# Designing a minibinder against a DUF2513 protein

The target is a DUF2513 domain-containing protein from Hyphomicrobiales: MSTMDYHYQTMGRILSYLVEAGLSRVDFGGGDAMDIMTHRIGDEDDVLKTFADVLHWLNDEGLIRVRSIQEFDGGYAFNGVQLTSKGIAIIQAKPKDPELGESIEKKLAEPGDTDAAIYTKIGAFVGGAIAAGIQTLAG

The starting design is an 86-residue minibinder: GVNVSKEDFEKLINYLEEAAEIAGIISKEEAVEVAIKLRKSDDFFDYLFFAKRAIKNYDKSKGSELSIRFVKSVLKHLIEKAKEIQ

The predicted pose of the binder on its target:
């Protein structure tokens, strides 16, 4: 699995958590990375870094907003995380990939376990949607 | 500003006492003094969340090296925040 595929999978797993929350603000603690990342590459420090890097990227690209971020040695806290209107628009858009169904939001809301490959496809879709809109960068 | 219930204050005390035992950088008595100062902060619930997450992670990992680092880092941060409060 490539580094980018791993980051896409991480993104899909984070989005699953946020879709379940809807518009409610949620807090991610340092241990949540280990619970959410059930398929891991590298040691625990690598997993923590990847999870935080993807959260930061989602925040920097404007898909989530965060009330406060505090990083610690061996963990972190992302408080008050919520999907933005841009994030909602992307998870509700109809993907071309038939395995993703009518939208990422509906796919992630289906009962049962989601495959790692589906999370990766979700991340790839989000990355592509952002790239398609690169001409309108948020300041 | 923020009103902190007796129940939430006692939770922070318990988490900080546990953190002190795990980290070994302050005594349980000093941890209580840190909690007393943090109770005055408008950011109290963030501090409670940080402490809770560190302790729950420590418990879940059964005291892994990474979780001990996390507890130490959180405790040091909260000590510094307590020093900023009059």
């Amino acid at each position: 699995m490539s580094t980018m595929d791993y980051h896409y999978q991480t993104m899909g797993r984070i989005l699953s958590y946020l879709v379940e929350a809807g518009l409610s603000r949620v807090d991610f603690g340092g241990g949540d990375a280990m619970d959410i990342m059930t398929h891991r590459i590298g040691d625990e420090d690598d997993v923590l870094k990847t999870f935080a890097d993807v959260l930061h990227w989602l925040n920097d690209e404007g898909l989530i907003r965060v009330r406060s971020i505090q990083e610690f040695d061996g963990g972190y806290a992302f408080n008050g995380v919520q999907l933005t209107s841009k994030g909602i628009a992307i998870i509700q858009a109809k993907p071309k990939d038939p395995e993703l169904g009518e939208s990422i939001e509906k796919k992630l809301a289906e009962p049962g376990d989601t495959d790692a490959a589906i999370y990766t496809k979700i991340g790839a879709f989000v990355g592509g949607a952002i790239a398609a809109g690169i001409q309108t960068l948020a300041g | 500003g923020v009103n902190v219930s007796k129940e939430d204050f006692e939770k922070l005390i318990n988490y900080l006492e546990e953190a002190a035992e795990i980290a070994g950088i302050i005594s349980k008595e000093e941890a209580v003094e840190v909690a007393i100062k943090l109770r005055k902060s408008d950011d109290f619930f963030d501090y409670l969340f940080f402490a809770k997450r560190a302790i729950k992670n420590y418990d879940k990992s059964k005291g892994s090296e990474l979780s001990i680092r996390f507890v130490k880092s959180v405790l040091k941060h909260l000590i510094e925040k307590a020093k900023e409060i009059q």

The site combines target strands carrying D27, R67, Q70, F72, A77 and N79, a loop at D73 and G74, and helices bearing the acidic D32, D35, E44 and D45. The binder meets it with helix 3 (D46, F49, F50, R53, K60) and helix 4 (L66, R69, F70, S73, V74, H77).

All structures and effects on binding here come from computational prediction, not measurement. Each design mutates the working design, meaning the best binder so far, and is compared with it.

## 1. D46->N and V74->I

Binder D46 forms a salt bridge with target R67, and binder V74 rests against target F72. With both mutated, the design is expected to be a much weaker binder and is set aside. It has no reliable modelled placement, so its contacts are unknown. Losing the charge pair or crowding target F72 with the larger isoleucine could be responsible.

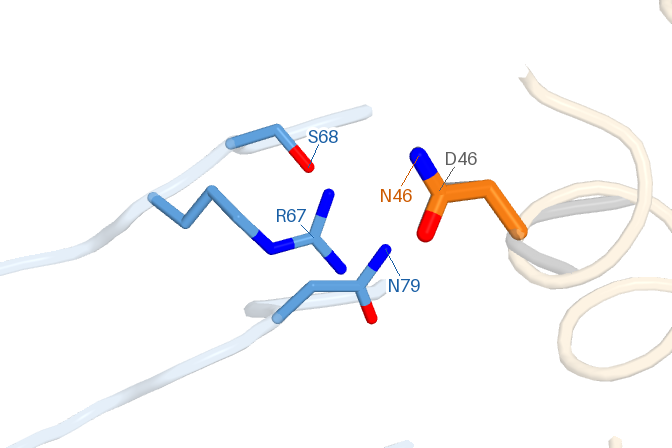
D46->N overlaid on the earlier pose, with the old side chain gray, the new one orange and target R67, S68 and N79 blue. The close-ups each come from a single predicted structure, whose polar contacts are dashed; the text goes by what most predictions agree on, which may be fewer bonds.

## 2. R69->H and F70->L

Binder R69 pairs with target D45 and D73. Binder F70 lies over target F72, G74 and G75, and shares a backbone hydrogen bond with target D73. Predicted binding is greatly reduced, and neither mutation is kept. The complex is too uncertain to inspect, but a short, mostly neutral histidine probably cannot replace the salt bridges, and leucine may fit the loop poorly.

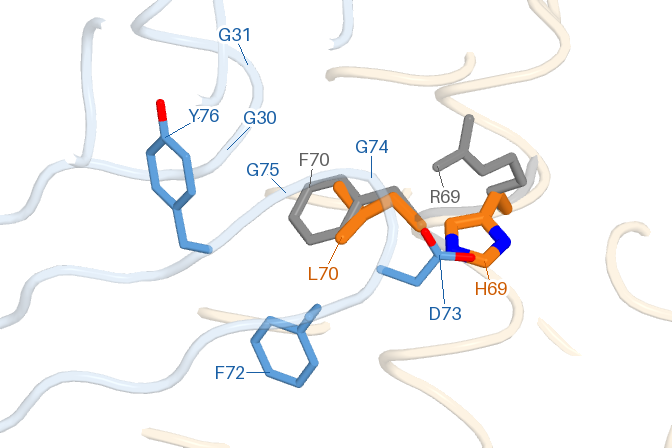
R69->H and F70->L overlaid on the earlier pose, beside target F72, D73, G74 and G75.

## 3. L66->N and V74->N

Binder L66 touches target E44, L48 and G74, while binder V74 meets target F72. Asparagine at both positions sharply reduces predicted binding, so the starting design stays. No dependable pose emerges. Both mutations put a polar amide in place of a hydrocarbon side chain, plausibly weakening the packing along helix 4.

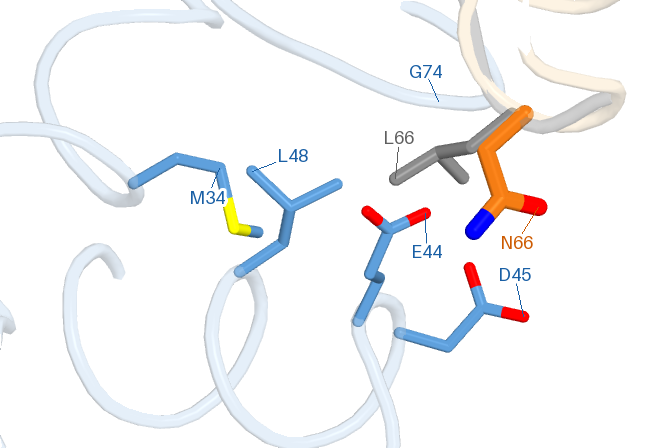
L66->N superimposed on the earlier pose, near target E44, D45, L48 and G74.

## 4. V74->N

Binder V74, which contacts target F72, now changes alone. This design is also expected to be a much weaker binder and is dropped. It cannot be placed with confidence, though an amide is probably a poor partner for the target's phenyl ring. This mutation could account for the loss in design 3, leaving the effect of L66->N unknown.

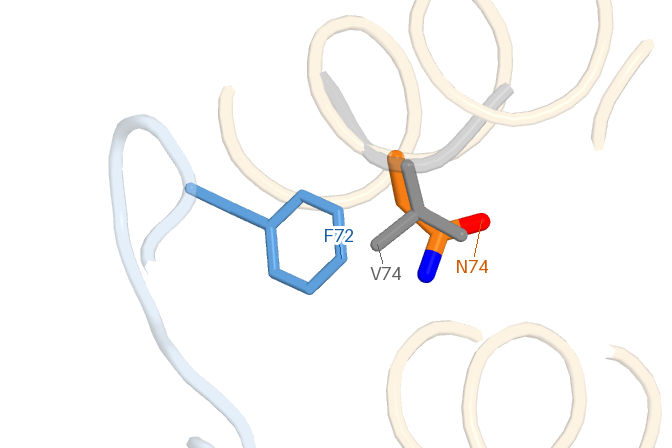
V74->N overlaid on the earlier pose, next to target F72.

## 5. F70->M

The ring of binder F70 covers target F72, G74 and G75. With methionine there, predicted binding is greatly reduced, and phenylalanine stays. There is no trustworthy pose to read contacts from. Glycines leave backbone exposed for a flat ring to lie on, and a flexible chain may hold that surface less well.

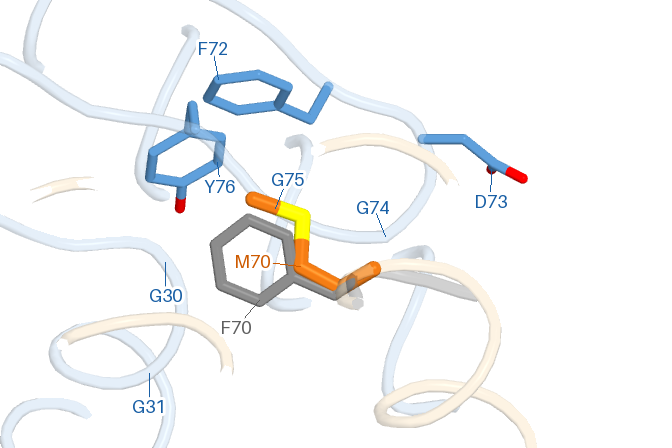
F70->M superimposed on the earlier pose, with target F72, D73, G74 and G75.

## 6. F49->Y and L66->Q

Binder F49 sits against target D27, A77 and N79, and binder L66 against target E44, L48 and G74. Predicted binding is essentially unchanged, and the pair is not adopted. The tyrosine keeps target D27 and N79 but loses A77. The glutamine still touches target L48 and G74 and hydrogen-bonds to D45. Both seem tolerated, though their effects could offset each other.

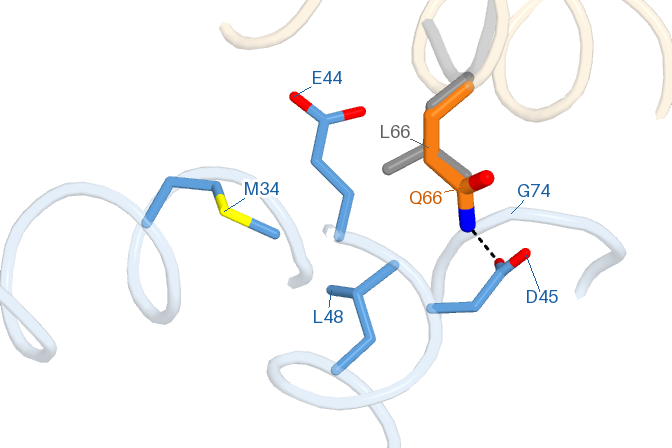
L66->Q among target M34, E44, D45, L48 and G74.

## 7. F50->Y and K60->E

Binder F50 contacts target Q70, F72 and A77, and binder K60 forms a salt bridge with target D35. Predicted binding is improved, and this becomes the working design.

The tyrosine keeps the same partners, while the glutamate puts a negative charge near target D35. Binder R53 gains packing against target G31 and D32, but binder F49 loses target N79 and binder R69 loses its bridge to target D45. These contacts do not readily explain the gain, and neither mutation can be credited alone.

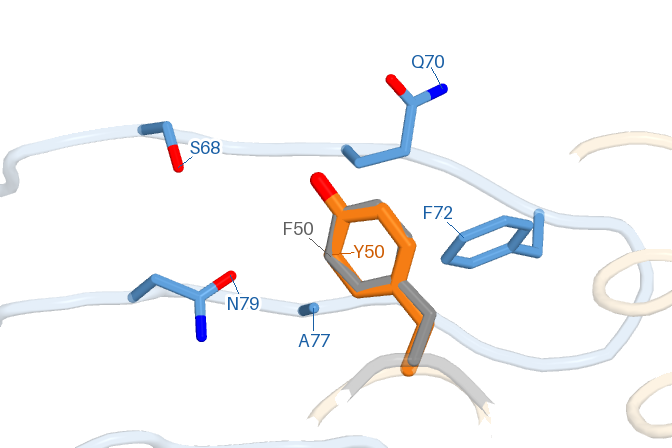
F50->Y with target S68, Q70, F72, A77 and N79.

## 8. R53->N

Binder R53 lies along target G29, G31 and D32, bonds to the G31 backbone, and forms salt bridges with D32 and D35. The asparagine variant is expected to be a much stronger binder and takes over as the working design.

Binder N53 touches target G29 and hydrogen-bonds to D32 and the backbone of G30 and G31. Binder K56 now pairs with target D32 and D35, and binder S61 bonds to target E44. The short amide likely suits the exposed glycine backbone while letting a neighbouring lysine serve the acids.

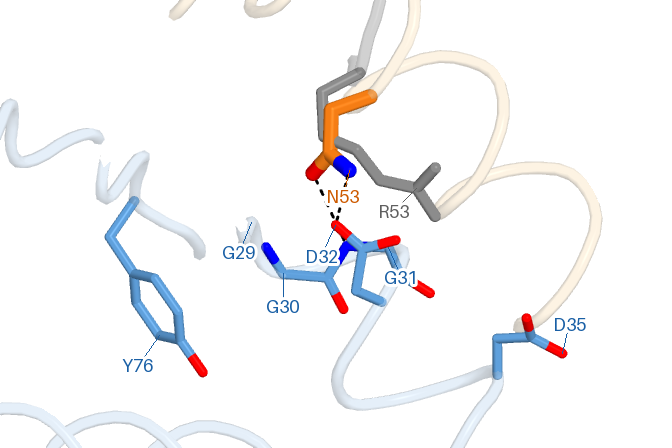
R53->N beside target G29, G30, G31, D32 and D35.

## 9. F70->Y and V74->L

Binder F70 and V74 both touch target F72, with the phenylalanine also covering target G74 and G75. Enlarging both greatly reduces predicted binding, so neither change is carried forward.

The tyrosine bonds to the backbone of target G30 and Y76 and contacts G30, M34 and G75, giving up the backbone bond to D73. The leucine stays on target F72. Despite some new contacts elsewhere, binder K56 loses its salt bridges and binder S61 its hydrogen bond, suggesting an unfavourable shift of the interface.

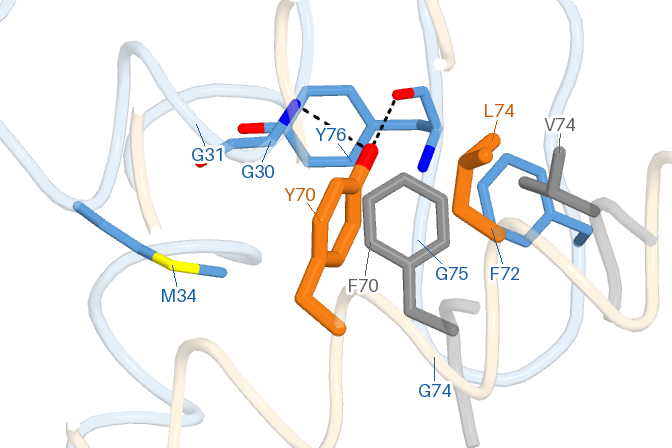
F70->Y and V74->L with target G30, M34, F72, G75 and Y76.

## 10. Y50->F and L66->Y

Binder Y50 rests on target Q70, F72 and A77, and binder L66 on target E44, D45, L48 and G74. The result is expected to be a much weaker binder and is discarded.

The restored phenylalanine misses target F72, and the new tyrosine meets target M34, E44 and L48. The links from binder S61 to target E44 and binder R69 to target D73 disappear. Bulk at position 66 may displace helix 4, although the reversion could also contribute.

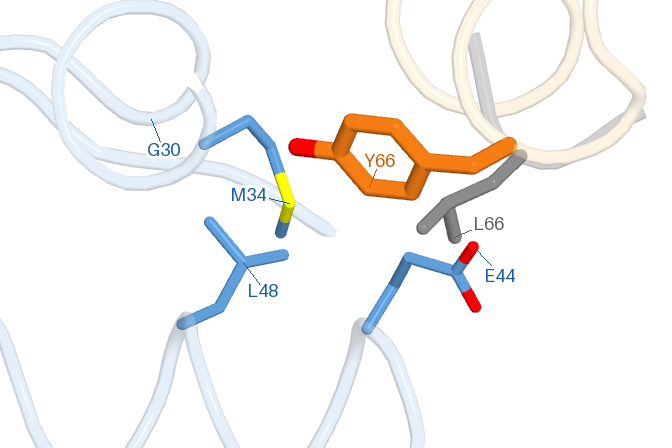
L66->Y near target G30, M34, E44 and L48, with the old binder laid onto the new pose.

## 11. H77->M

Binder H77 leans on target Q70 and F72. Methionine leaves predicted binding about the same, and histidine is retained. The new side chain reaches the same partners, while binder D46 loses its packing against target N79. Position 77 appears to supply surface contact that does not depend on the imidazole ring.

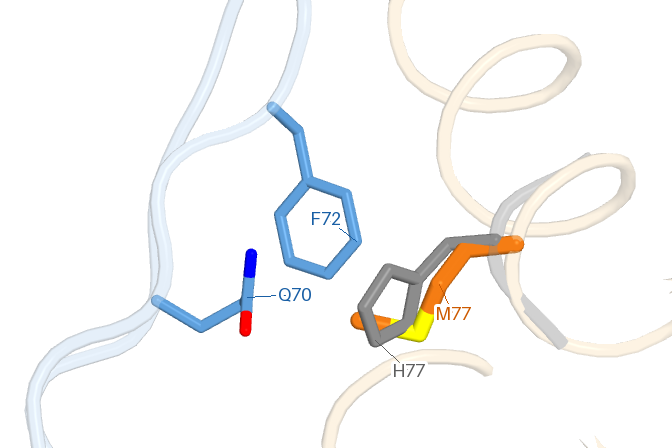
H77->M against target Q70 and F72.

## 12. N57->Q

Binder N57 touches target G30 and G31. With the longer glutamine, predicted binding is effectively unchanged, so the working design stands. Glutamine keeps those contacts, reaches target L48, and bonds to target E44 and the G74 backbone. Binder N53 trades its bond to target D32 for one to the Y76 backbone, and binder S61 loses target E44. The gains and losses may simply cancel.

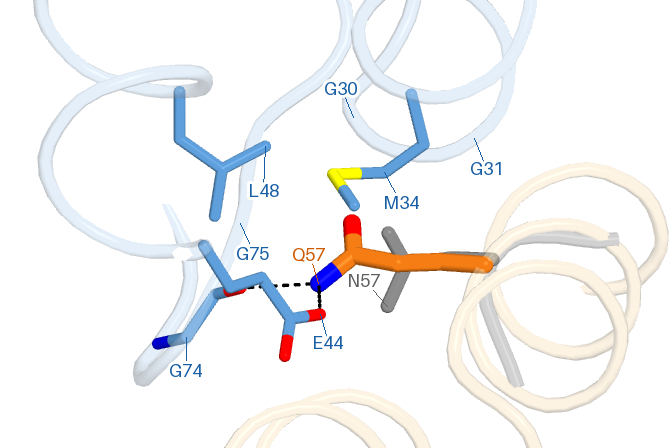
N57->Q with target G30, G31, E44, L48 and G74.

## 13. E60->R and F70->T

Binder E60 sits near the like-charged target D35, and binder F70 spans target F72, G74 and G75. The double mutant is expected to bind about as well as the working design and does not replace it.

The arginine contacts target M34 and forms a salt bridge with D35. The threonine preserves the main-chain bond to target D73, touches G74, and adds hydrogen bonds to the backbone of both. These bonds may substitute for the ring, or the new charge pair may mask a cost.

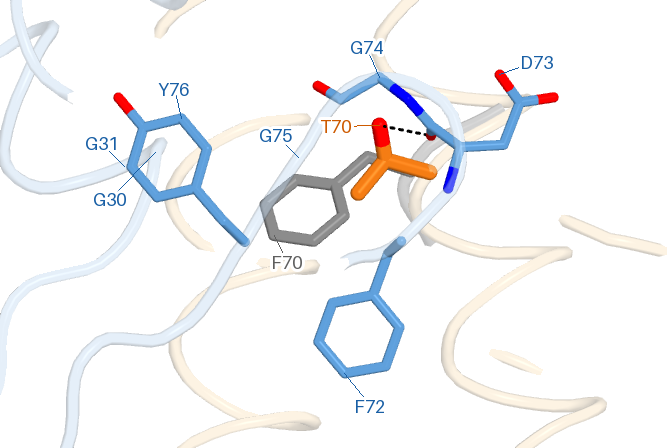
F70->T beside target F72, D73, G74 and G75.

## 14. N53->L and R69->H

Binder N53 hydrogen-bonds to target G30, G31 and D32, and binder R69 pairs with target D73. Predicted binding falls steeply, and both mutations are rejected. Leucine contacts target G29 and A77 but cannot make side-chain hydrogen bonds, while histidine only grazes target D73. Lost polar contacts on both helices probably explain the drop, in unknown proportions.

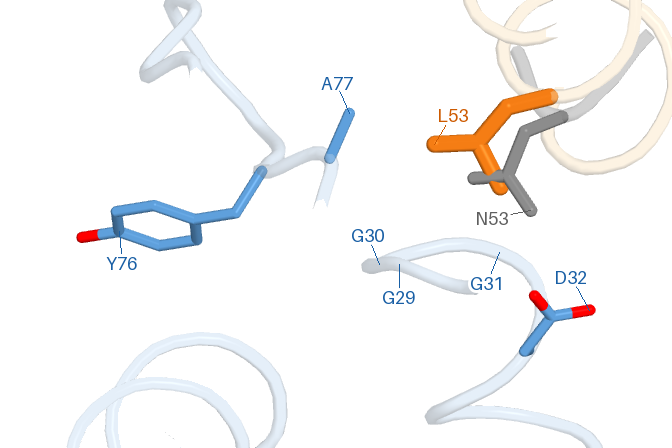
N53->L with target G29, G30, G31, D32 and A77.

## 15. L66->I

Binder L66 nestles among target E44, D45, L48 and G74. Its isomer makes no appreciable difference to predicted binding, and leucine stays. Isoleucine keeps all these partners except target L48, and binder S61 loses its bond to target E44. A similarly sized side chain seems sufficient, and neither lost contact looks essential.

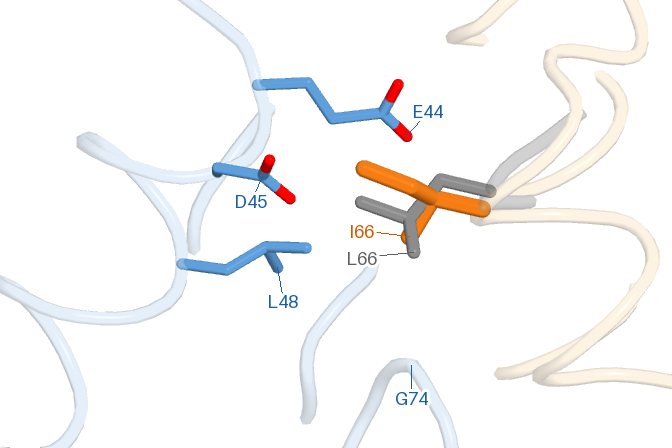
L66->I among target E44, D45, L48 and G74.

## 16. F49->M and F70->Y

Binder F49 now covers target D27, F28, G29 and A77, while binder F70 lies on target F72, G74 and G75. This design is expected to be a far weaker binder and is not kept. Its pose is too uncertain to assign contacts. Tyrosine at position 70 also appears in design 9, but is never tested alone, and losing the ring at position 49 could matter as much.

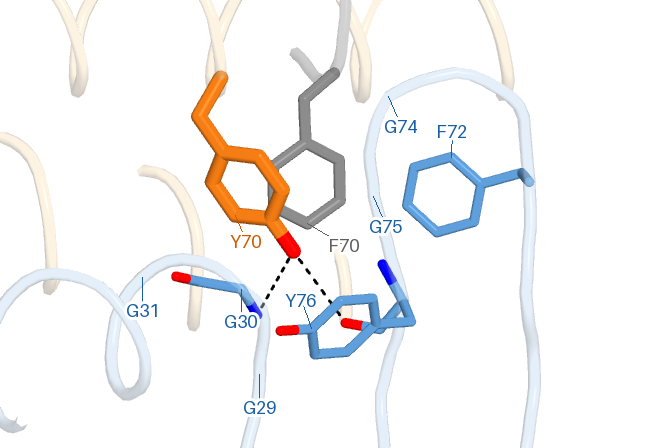
F70->Y with target G30, F72, G74, G75 and Y76.

## 17. F49->Q

Only binder F49 changes, giving up the ring that lies across target D27, F28, G29 and A77. Predicted binding is greatly reduced, so phenylalanine remains. No reliable arrangement of the complex is found. Since tyrosine is tolerated in design 6, this strand surface probably favours a broad aromatic face over a flexible polar chain.

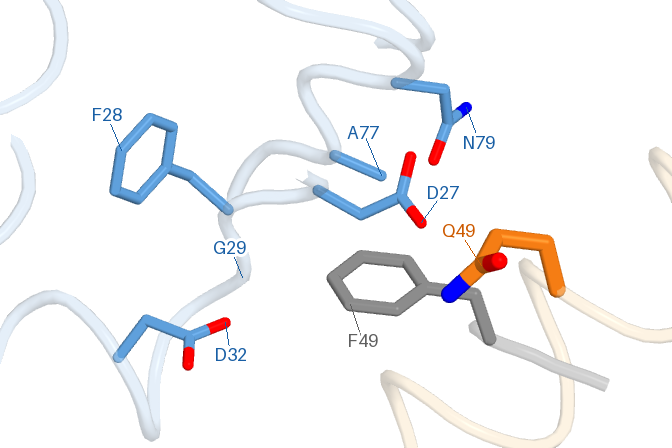
F49->Q near target D27, F28, G29 and A77.

## 18. F70->W

Binder F70 contacts target F72, G74 and G75, with a backbone bond to target D73. Tryptophan reduces predicted binding and is not adopted. The larger ring keeps those interactions and also reaches target G30 and L48, while binder N57 loses target G31. The extra bulk may disturb the fit of helix 3, so touching more of the target need not help.

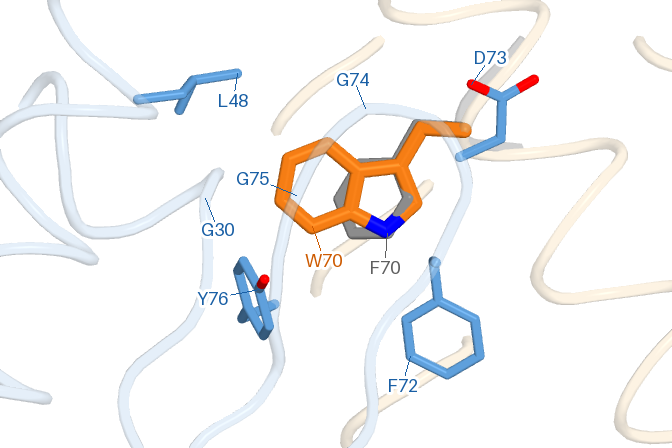
F70->W with target G30, L48, F72, D73, G74 and G75.

## The final design

The best overall is design 8: GVNVSKEDFEKLINYLEEAAEIAGIISKEEAVEVAIKLRKSDDFFDYLFYAKNAIKNYDESKGSELSIRFVKSVLKHLIEKAKEIQ

It carries F50->Y, R53->N and K60->E. Its interface is modelled with confidence, and it is expected to be a much stronger binder than the starting design.

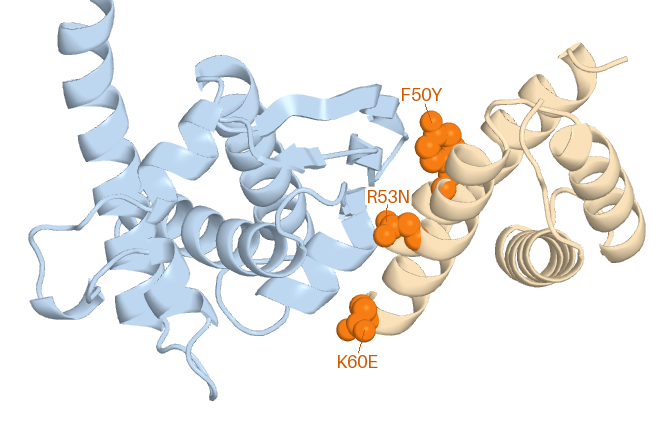
The whole final complex, with the target pale blue, the binder pale orange and the side chains that differ from the start as orange spheres.

## What this target wants from a binder

On binder helix 3, the predictions most clearly favour asparagine at position 53, bonding to the backbone of target G30 and G31, with binder K56 pairing with target D32 and D35. They also favour an aromatic ring at position 49 over the target strands. Tyrosine at 50 and glutamate at 60 are supported only as a pair, and a salt bridge from position 60 appears dispensable.

On binder helix 4, the predictions favour valine at 74 against target F72 and phenylalanine at 70 over the target loop. Threonine at 70 is comparable when accompanied by arginine at 60. Binder D46 and R69 are sensible to keep opposite target R67 and D73, though neither is mutated alone. There is more freedom elsewhere in the binder: 57 accepts glutamine, 77 accepts methionine, and 66 accepts isoleucine or, alongside F49->Y, glutamine.

The predictions argue directly against glutamine at binder position 49, asparagine at 74, and methionine or tryptophan at 70. Leucine at 53, histidine at 69, tyrosine at 66 or 70, and larger aliphatic side chains at 74 are suspect, but only on the evidence of paired mutations.